# Reading a minibinder's interface with lysozyme

The target is lysozyme: MDEDNEAQLVVELRVDEGVRYTPYRDTKGFLTVGAGHNLDASPLPDGWTYPLTDDLVNVLLESDLQNVFDDLDNALPWWRGMDDVRQRVICNMCFNLGLTKLLGFRNTLTAMRQGRYADAATGMLASAWASQVGARAARLANMMKNGV

The starting minibinder is: SKEKALIVINRVFDIAFQEVLKASGQPQESPEDAEILLKILSELTKRLAKLTPENIEILYDKRDAEPEEFMKLFRELAQ

Co-folded model of the target and the binder:
Amino acid sequence: MDEDNEAQLVVELRVDEGVRYTPYRDTKGFLTVGAGHNLDASPLPDGWTYPLTDDLVNVLLESDLQNVFDDLDNALPWWRGMDDVRQRVICNMCFNLGLTKLLGFRNTLTAMRQGRYADAATGMLASAWASQVGARAARLANMMKNGV
Amino acid sequence: SKEKALIVINRVFDIAFQEVLKASGQPQESPEDAEILLKILSELTKRLAKLTPENIEILYDKRDAEPEEFMKLFRELAQ
Repeated sequence: MDEDNEAQLVVELRVDEGVRYTPYRDTKGFLTVGAGHNLDASPLPDGWTYPLTDDLVNVLLESDLQNVFDDLDNALPWWRGMDDVRQRVICNMCFNLGLTKLLGFRNTLTAMRQGRYADAATGMLASAWASQVGARAARLANMMKNGV
Repeated sequence: SKEKALIVINRVFDIAFQEVLKASGQPQESPEDAEILLKILSELTKRLAKLTPENIEILYDKRDAEPEEFMKLFRELAQ
């Protein structure tokens, strides 16, 4: 993903995840900070203190995105062949769902791989995930369909 | 700002999604209903593209208004 596209994805994920500058427990009991950063999975570097700055929130988010890119490169290597907008969509989905749950969207992922983006968008909205996240899924499905 | 614009977009899409839920129950569970929702979202996207940065600020400031009031303002600003 190029730098300008990644910068836009960071903005979108900050809005979609919300930003917290001190730790909290999410609904699953995981200690969390920043833009959806799981502290139980990835402790902060030594010497960091709370509250985090916006710059440090972005450092954590960009580090977490490298893990998403690695997961997608290994499981769905065709993802880099999509345009910038659809790359951001699949990254946002993977960030939210995790790779295992994303891989369960078999027909939707097949549609993405084949460039059938309207079918992919329909599959995204016709999912239990869409009812769980609401407007996030609506926006991402519209981006998938229209490429904007 | 880009973040404020996304918050406004999300509010417009949430209102549309909730209106379809109220009319159809669980539209996301039907591919046909999902396609209808996507057509509505595509039309709303065209209107959102007409908003100036000043219009985004106005809508952001009213983001917590009742759905009908917010959408009336949105339609006025987006023509």

All structures and binding outcomes here are computed predictions, and none has been measured.

## Where the binder's first two helices meet the target

Problem: Binder Leu41, in helix 2, rests against target Ala138 and Asn142. Is the L41S mutant predicted to bind less well than the starting design?

Solution: Yes, far less well, and it has no reliable modelled pose. Small, polar serine probably leaves unfilled the space that leucine occupies. The starting design remains the incumbent, the best so far.

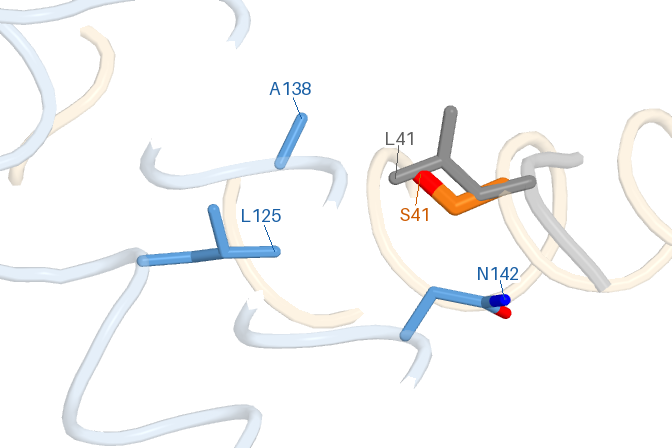
L41S near target Leu125, Ala138 and Asn142, with the old side chain gray, the new one orange and target residues blue. Each close-up shows one of several predicted models, with close polar atoms joined by dashes; the discussion ignores those that don't recur across predictions.

Problem: Binder Phe13, in helix 1, lies against target Ala138, Arg139 and Asn142. For F13D, which way does predicted binding move, if at all?

Solution: Sharply downward, with no dependable placement on the target. Aspartate might seem a good partner for arginine, but this patch apparently needs broad nonpolar cover. Phe13 stays.

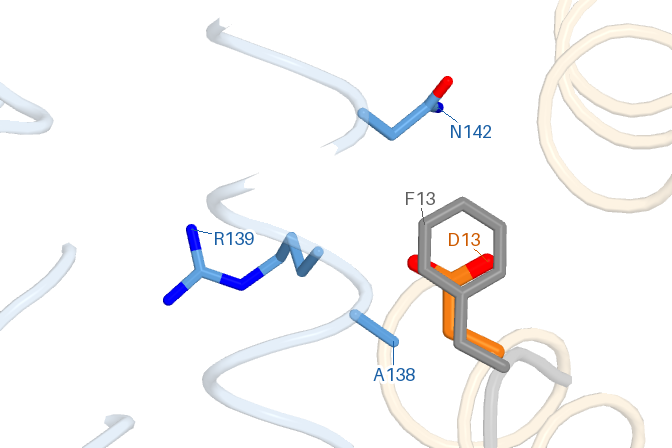
F13D beside target Ala138, Arg139 and Asn142.

Problem: Binder Leu6, in helix 1, touches target Val11, Glu12, Val15 and Arg139. Say plainly whether L6I helps or harms predicted binding.

Solution: It helps greatly, and this mutant becomes the incumbent. Isoleucine touches the same residues, so the contacts alone do not explain the gain. Branching nearer the backbone may fit this surface more snugly.

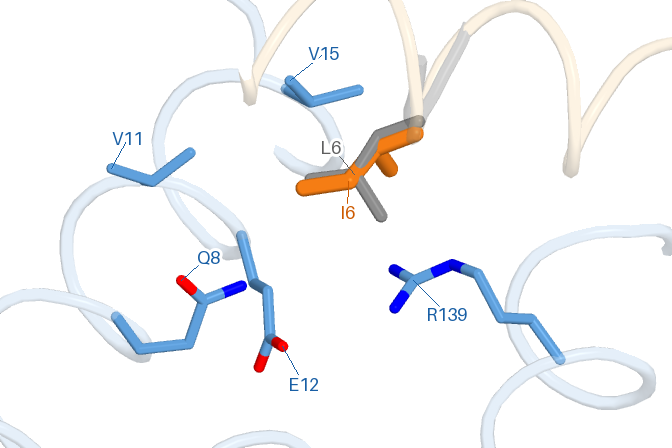
L6I among target Gln8, Val11, Glu12, Val15 and Arg139.

Problem: Binder Leu38, in helix 2, nestles among target Ala121, Thr122, Leu125, Ala141 and Lys145. Does L38M raise, lower or preserve predicted binding?

Solution: It lowers it greatly, so Leu38 stays. Methionine loses Thr122, and binder Ser42 loses its hydrogen bond to target Asn146, although binder Gln28 gains bonds to target Ser127 and Ser131. The longer, unbranched chain may unsettle how helix 2 sits.

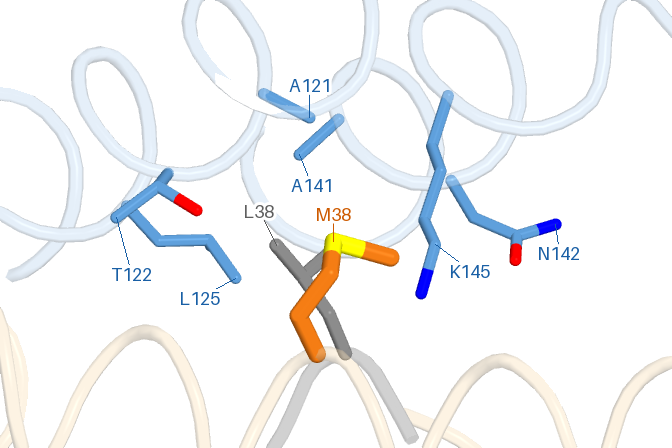
L38M among target Ala121, Thr122, Leu125, Ala141, Asn142 and Lys145.

Problem: F13L puts leucine where the binder's ring meets target Ala138, Arg139 and Asn142. Is this mutant expected to bind less well than the incumbent?

Solution: Yes, far less well, and Phe13 is retained. Leucine keeps Ala138 and Arg139 but misses Asn142, as binder Leu41 now does too. Together with F13D, this suggests that the site needs the ring's size as well as its nonpolar character.

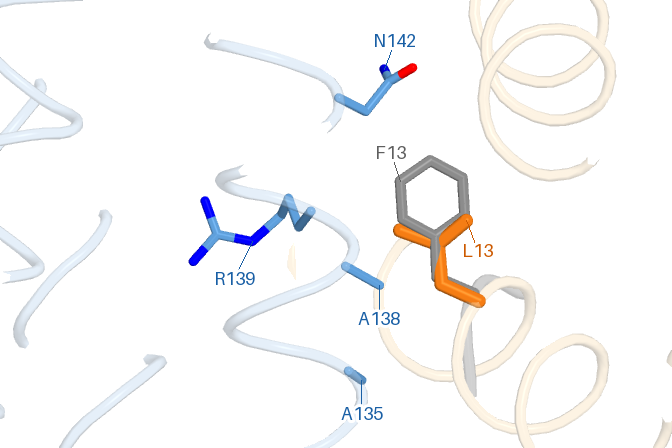
F13L beside target Ala135, Ala138, Arg139 and Asn142.

## The rim and beyond

Problem: Binder Asp14, in helix 1, only grazes target Ala135. For D14E, what is the direction of any shift in predicted binding?

Solution: Upward, and the change joins the incumbent. Glutamate still just brushes Ala135, while binder Phe17 gains contact with target Ala130. The extra methylene may let the same charge settle more comfortably.

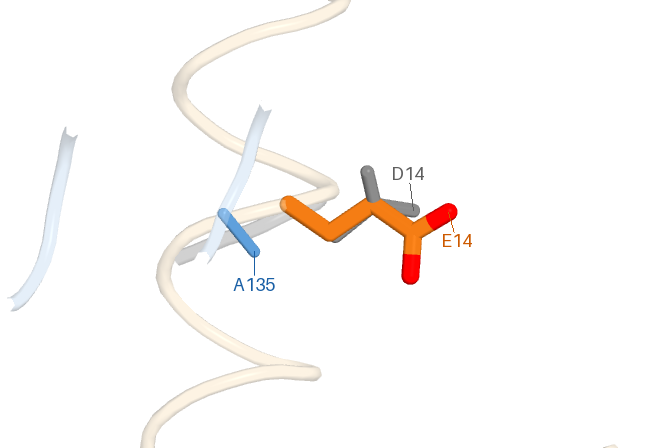
D14E beside target Ala135.

Problem: Binder Gln26, in the loop after helix 1, has no lasting contact with the target. Does Q26K help or harm predicted binding?

Solution: Neither, really. Lysine finds no steady partner either, which probably explains why the added charge matters little. The incumbent stands.

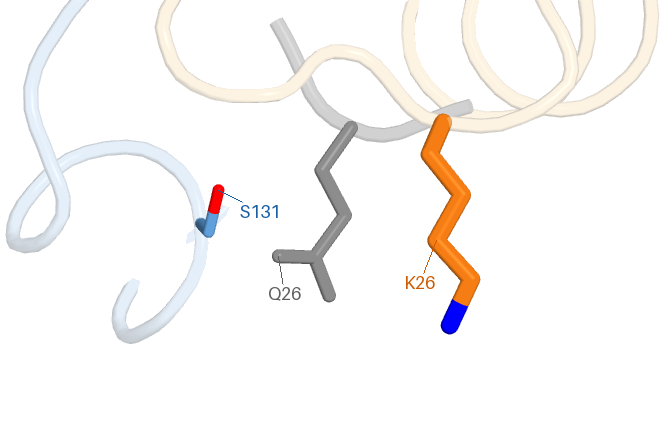
Q26K with target Ser131.

Problem: Binder Arg75, in helix 4, lies away from the target. Indicate whether R75N raises, lowers or preserves predicted binding.

Solution: It roughly preserves it. Asparagine is also out of reach, so the interface presumably feels little difference. The change is not kept.

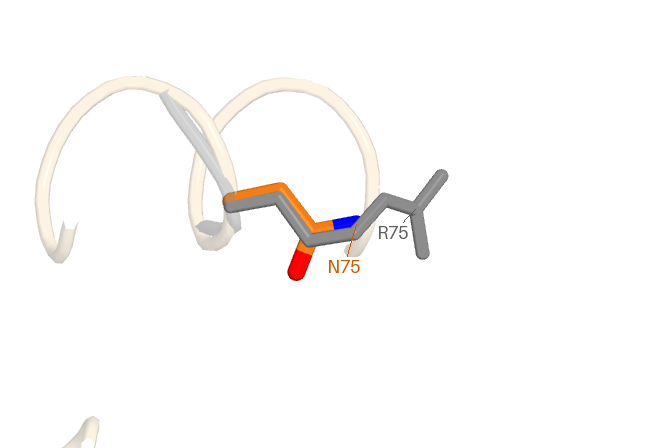
R75N, with no target residue close enough to draw.

## Helix 1's binding face, and helix 3

Problem: Binder Ile6 sits against target Val11, Glu12, Val15 and Arg139. Is I6Y predicted to bind less well than the incumbent?

Solution: Yes, far less well. Tyrosine hydrogen-bonds to target Asp16 and Arg139 but gives up Val11, and the salt bridge from binder Glu3 to target Arg14 disappears. The ring is probably too bulky, displacing neighbors at a cost its new bonds cannot repay. Ile6 stays.

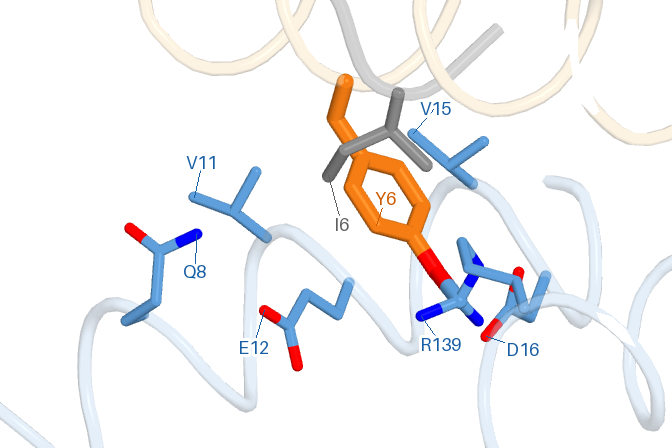
I6Y among target Gln8, Val11, Glu12, Val15, Asp16 and Arg139.

Problem: Binder Asn10, in helix 1, hydrogen-bonds to target Arg139. For N10Q, which way does predicted binding go?

Solution: Steeply downward, so Asn10 stays. Glutamine keeps the bond and touches target Ala135, while binder Ala34 loses target Thr122. These contacts do not readily explain the drop, though the longer amide may fit the gap awkwardly.

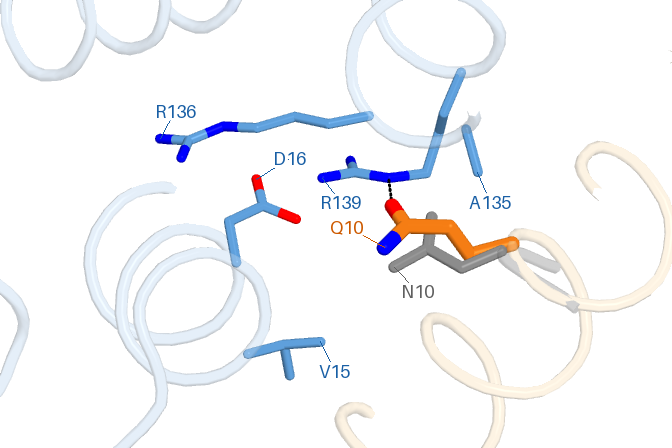
N10Q among target Val15, Asp16, Ala135, Arg136 and Arg139.

Problem: Binder Ile58, in helix 3, makes no sustained target contact. Plainly, does I58E help or harm predicted binding?

Solution: Neither. Glutamate also stays clear of the target, likely too far away for its charge to count. The incumbent is unchanged.

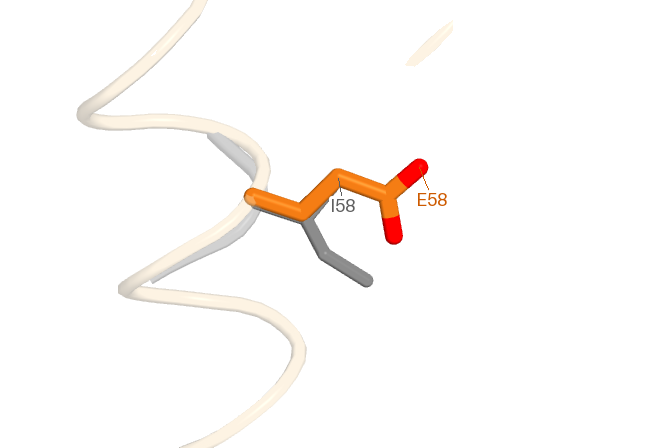
I58E, with no target residue near enough to show.

Problem: Binder Glu14 lightly brushes target Ala135. Does E14F raise, lower or preserve predicted binding?

Solution: It lowers it greatly, and Glu14 is retained. Phenylalanine leans on Ala135, but binder Phe17 loses target Ala130. This edge position may suit a flexible polar chain better than a bulky ring.

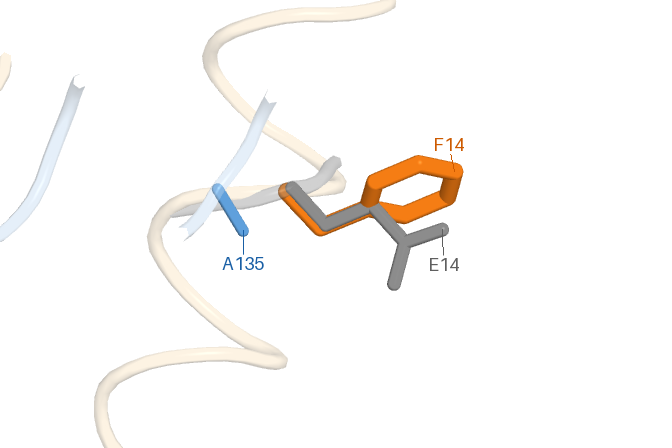
E14F beside target Ala135.

## The binder's loop and the neighboring helix end

Problem: Binder Glu29, in the loop, skims target Ala126 and Ser127. Is E29L expected to bind less well than the incumbent?

Solution: No, it is predicted to bind better, and becomes the incumbent. Leucine only grazes target Leu125 and Ala126, but new hydrogen bonds join binder Pro27's backbone to target Ser131, and binder Gln28 to target Ala128's backbone. A nonpolar residue here may help the whole loop settle.

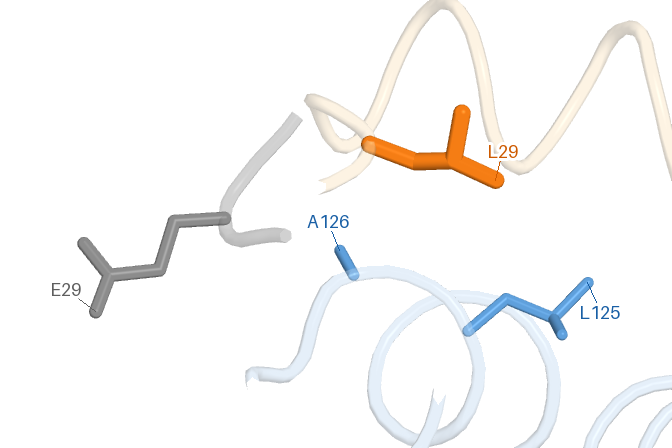
E29L near target Leu125 and Ala126, with the old binder laid onto the new pose.

Problem: Binder Phe17, in helix 1, covers target Ala130 and Gly134. For F17Y, indicate the direction of any shift in predicted binding.

Solution: There is no clear shift, and Phe17 stays. Tyrosine keeps Gly134 and hydrogen-bonds to Ala130's backbone, while binder Pro27 loses its bond to target Ser131. Gain and loss may cancel.

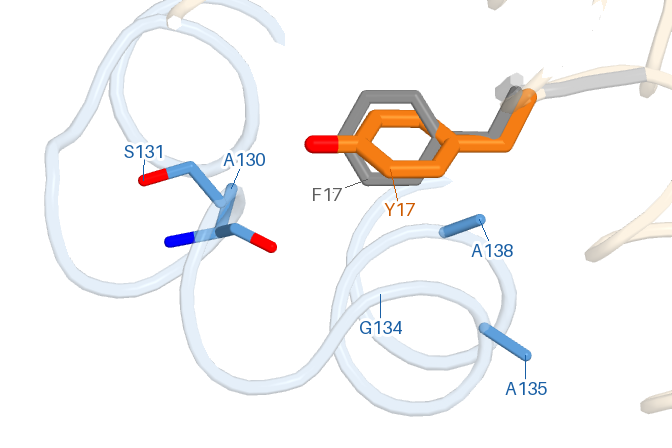
F17Y among target Ala130, Ser131, Gly134, Ala135 and Ala138.

## Across the two contacting helices

Problem: Binder Asn10 now touches target Ala135 as well as bonding to Arg139. Does N10V help or harm predicted binding?

Solution: It harms it severely, leaving no trustworthy pose, so Asn10 stays. Valine's side chain cannot hydrogen-bond. Since glutamine also fares poorly, both the amide and its reach seem to matter.

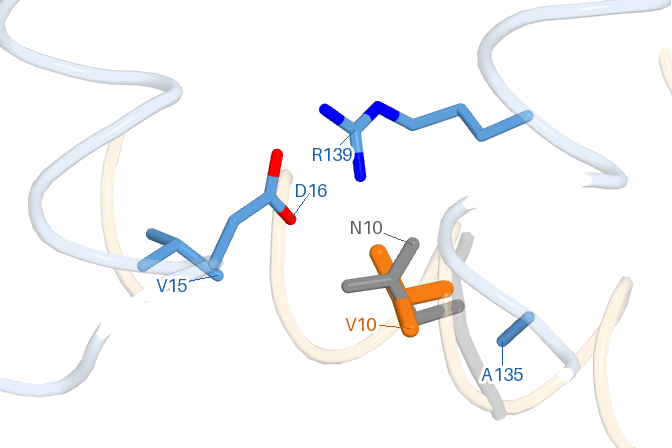
N10V laid onto the earlier design's pose, near target Val15, Asp16, Ala135 and Arg139.

Problem: Binder Ser42, in helix 2, hydrogen-bonds to target Asn146. Indicate whether S42N raises, lowers or preserves predicted binding.

Solution: It more or less preserves it. Asparagine bonds to the same partner, so either small polar residue apparently serves. The incumbent keeps serine.

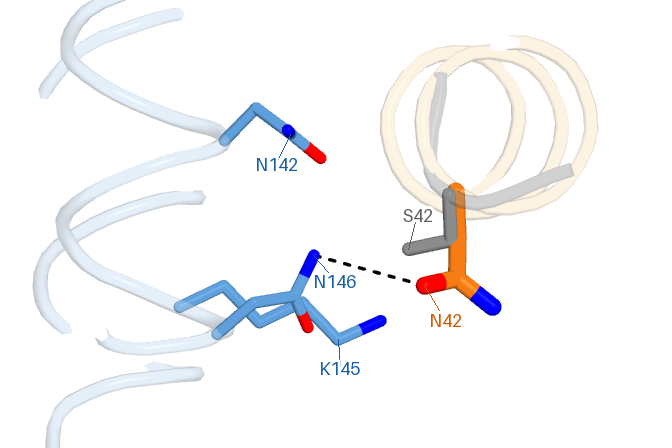
S42N beside target Asn142, Lys145 and Asn146.

Problem: Binder Leu38 now contacts target Ala121, Leu125, Ala141 and Lys145. Is L38I predicted to bind less well than the incumbent?

Solution: No, about as well, and the change is not adopted. Isoleucine trades target Ala141 for Thr122. Given methionine's result, this hollow seems to prefer compact, branched nonpolar chains.

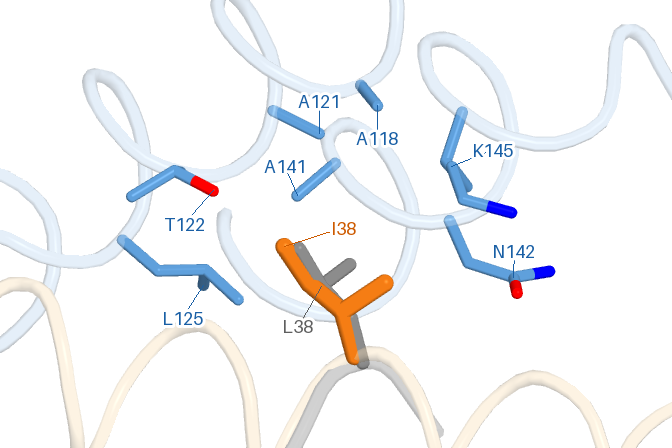
L38I among target Ala118, Ala121, Thr122, Leu125, Ala141, Asn142 and Lys145.

Problem: In the incumbent, binder Glu14 rests on target Ala135 and hydrogen-bonds to its backbone. For E14V, which way does predicted binding move?

Solution: Far downward, so Glu14 stays. Valine touches Ala135 without the bond. Binder Ile6 and Ile7 lose target Val11 and Val15 respectively, and binder Gln28 loses its bond to target Ala128. As with phenylalanine, removing the polar group may shift the binder's seating.

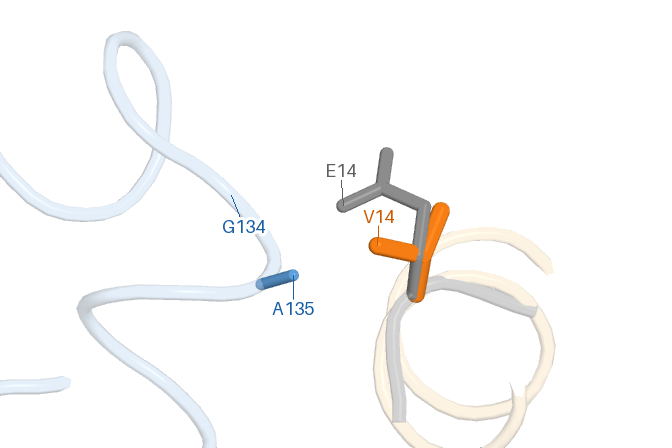
E14V beside target Gly134 and Ala135.

## The whole interface

The best design overall carries L6I/D14E/E29L and is predicted to bind far better than the start: SKEKAIIVINRVFEIAFQEVLKASGQPQLSPEDAEILLKILSELTKRLAKLTPENIEILYDKRDAEPEEFMKLFRELAQ

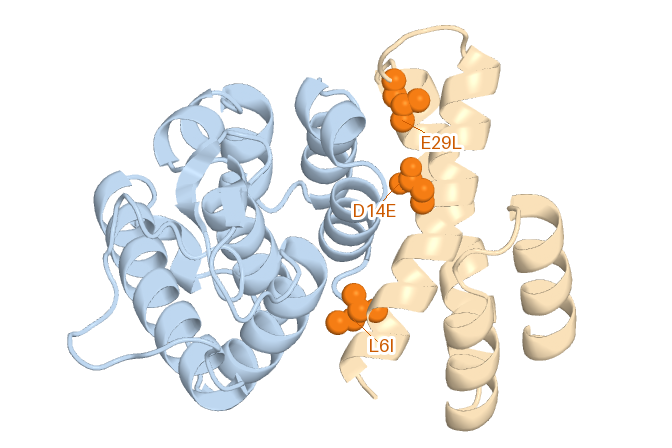
The final complex, with lysozyme pale blue, the binder pale orange and side chains that differ from the start as orange spheres.

The predictions favor a binder whose first two helices present closely fitted nonpolar side chains. These are isoleucine at position 6 against target Val11 and Val15, phenylalanine at 13 and leucine at 41 over target Ala138 and Asn142, and leucine or isoleucine at 38 beside target Leu125.

Around these, they favor asparagine at binder position 10 for target Arg139, glutamate at 14 for target Ala135, and serine or asparagine at 42 for target Asn146. Binder position 17 accepts phenylalanine or tyrosine, and leucine outperforms glutamate at 29. The changes tried at 26, 58 and 75 make little predicted difference.

The substitutions to avoid, by these predictions, are smaller side chains at binder positions 13 and 41, tyrosine at 6, methionine at 38, glutamine or valine at 10, and nonpolar residues at 14. An added hydrogen bond seems to offer little when it disturbs the fit around it.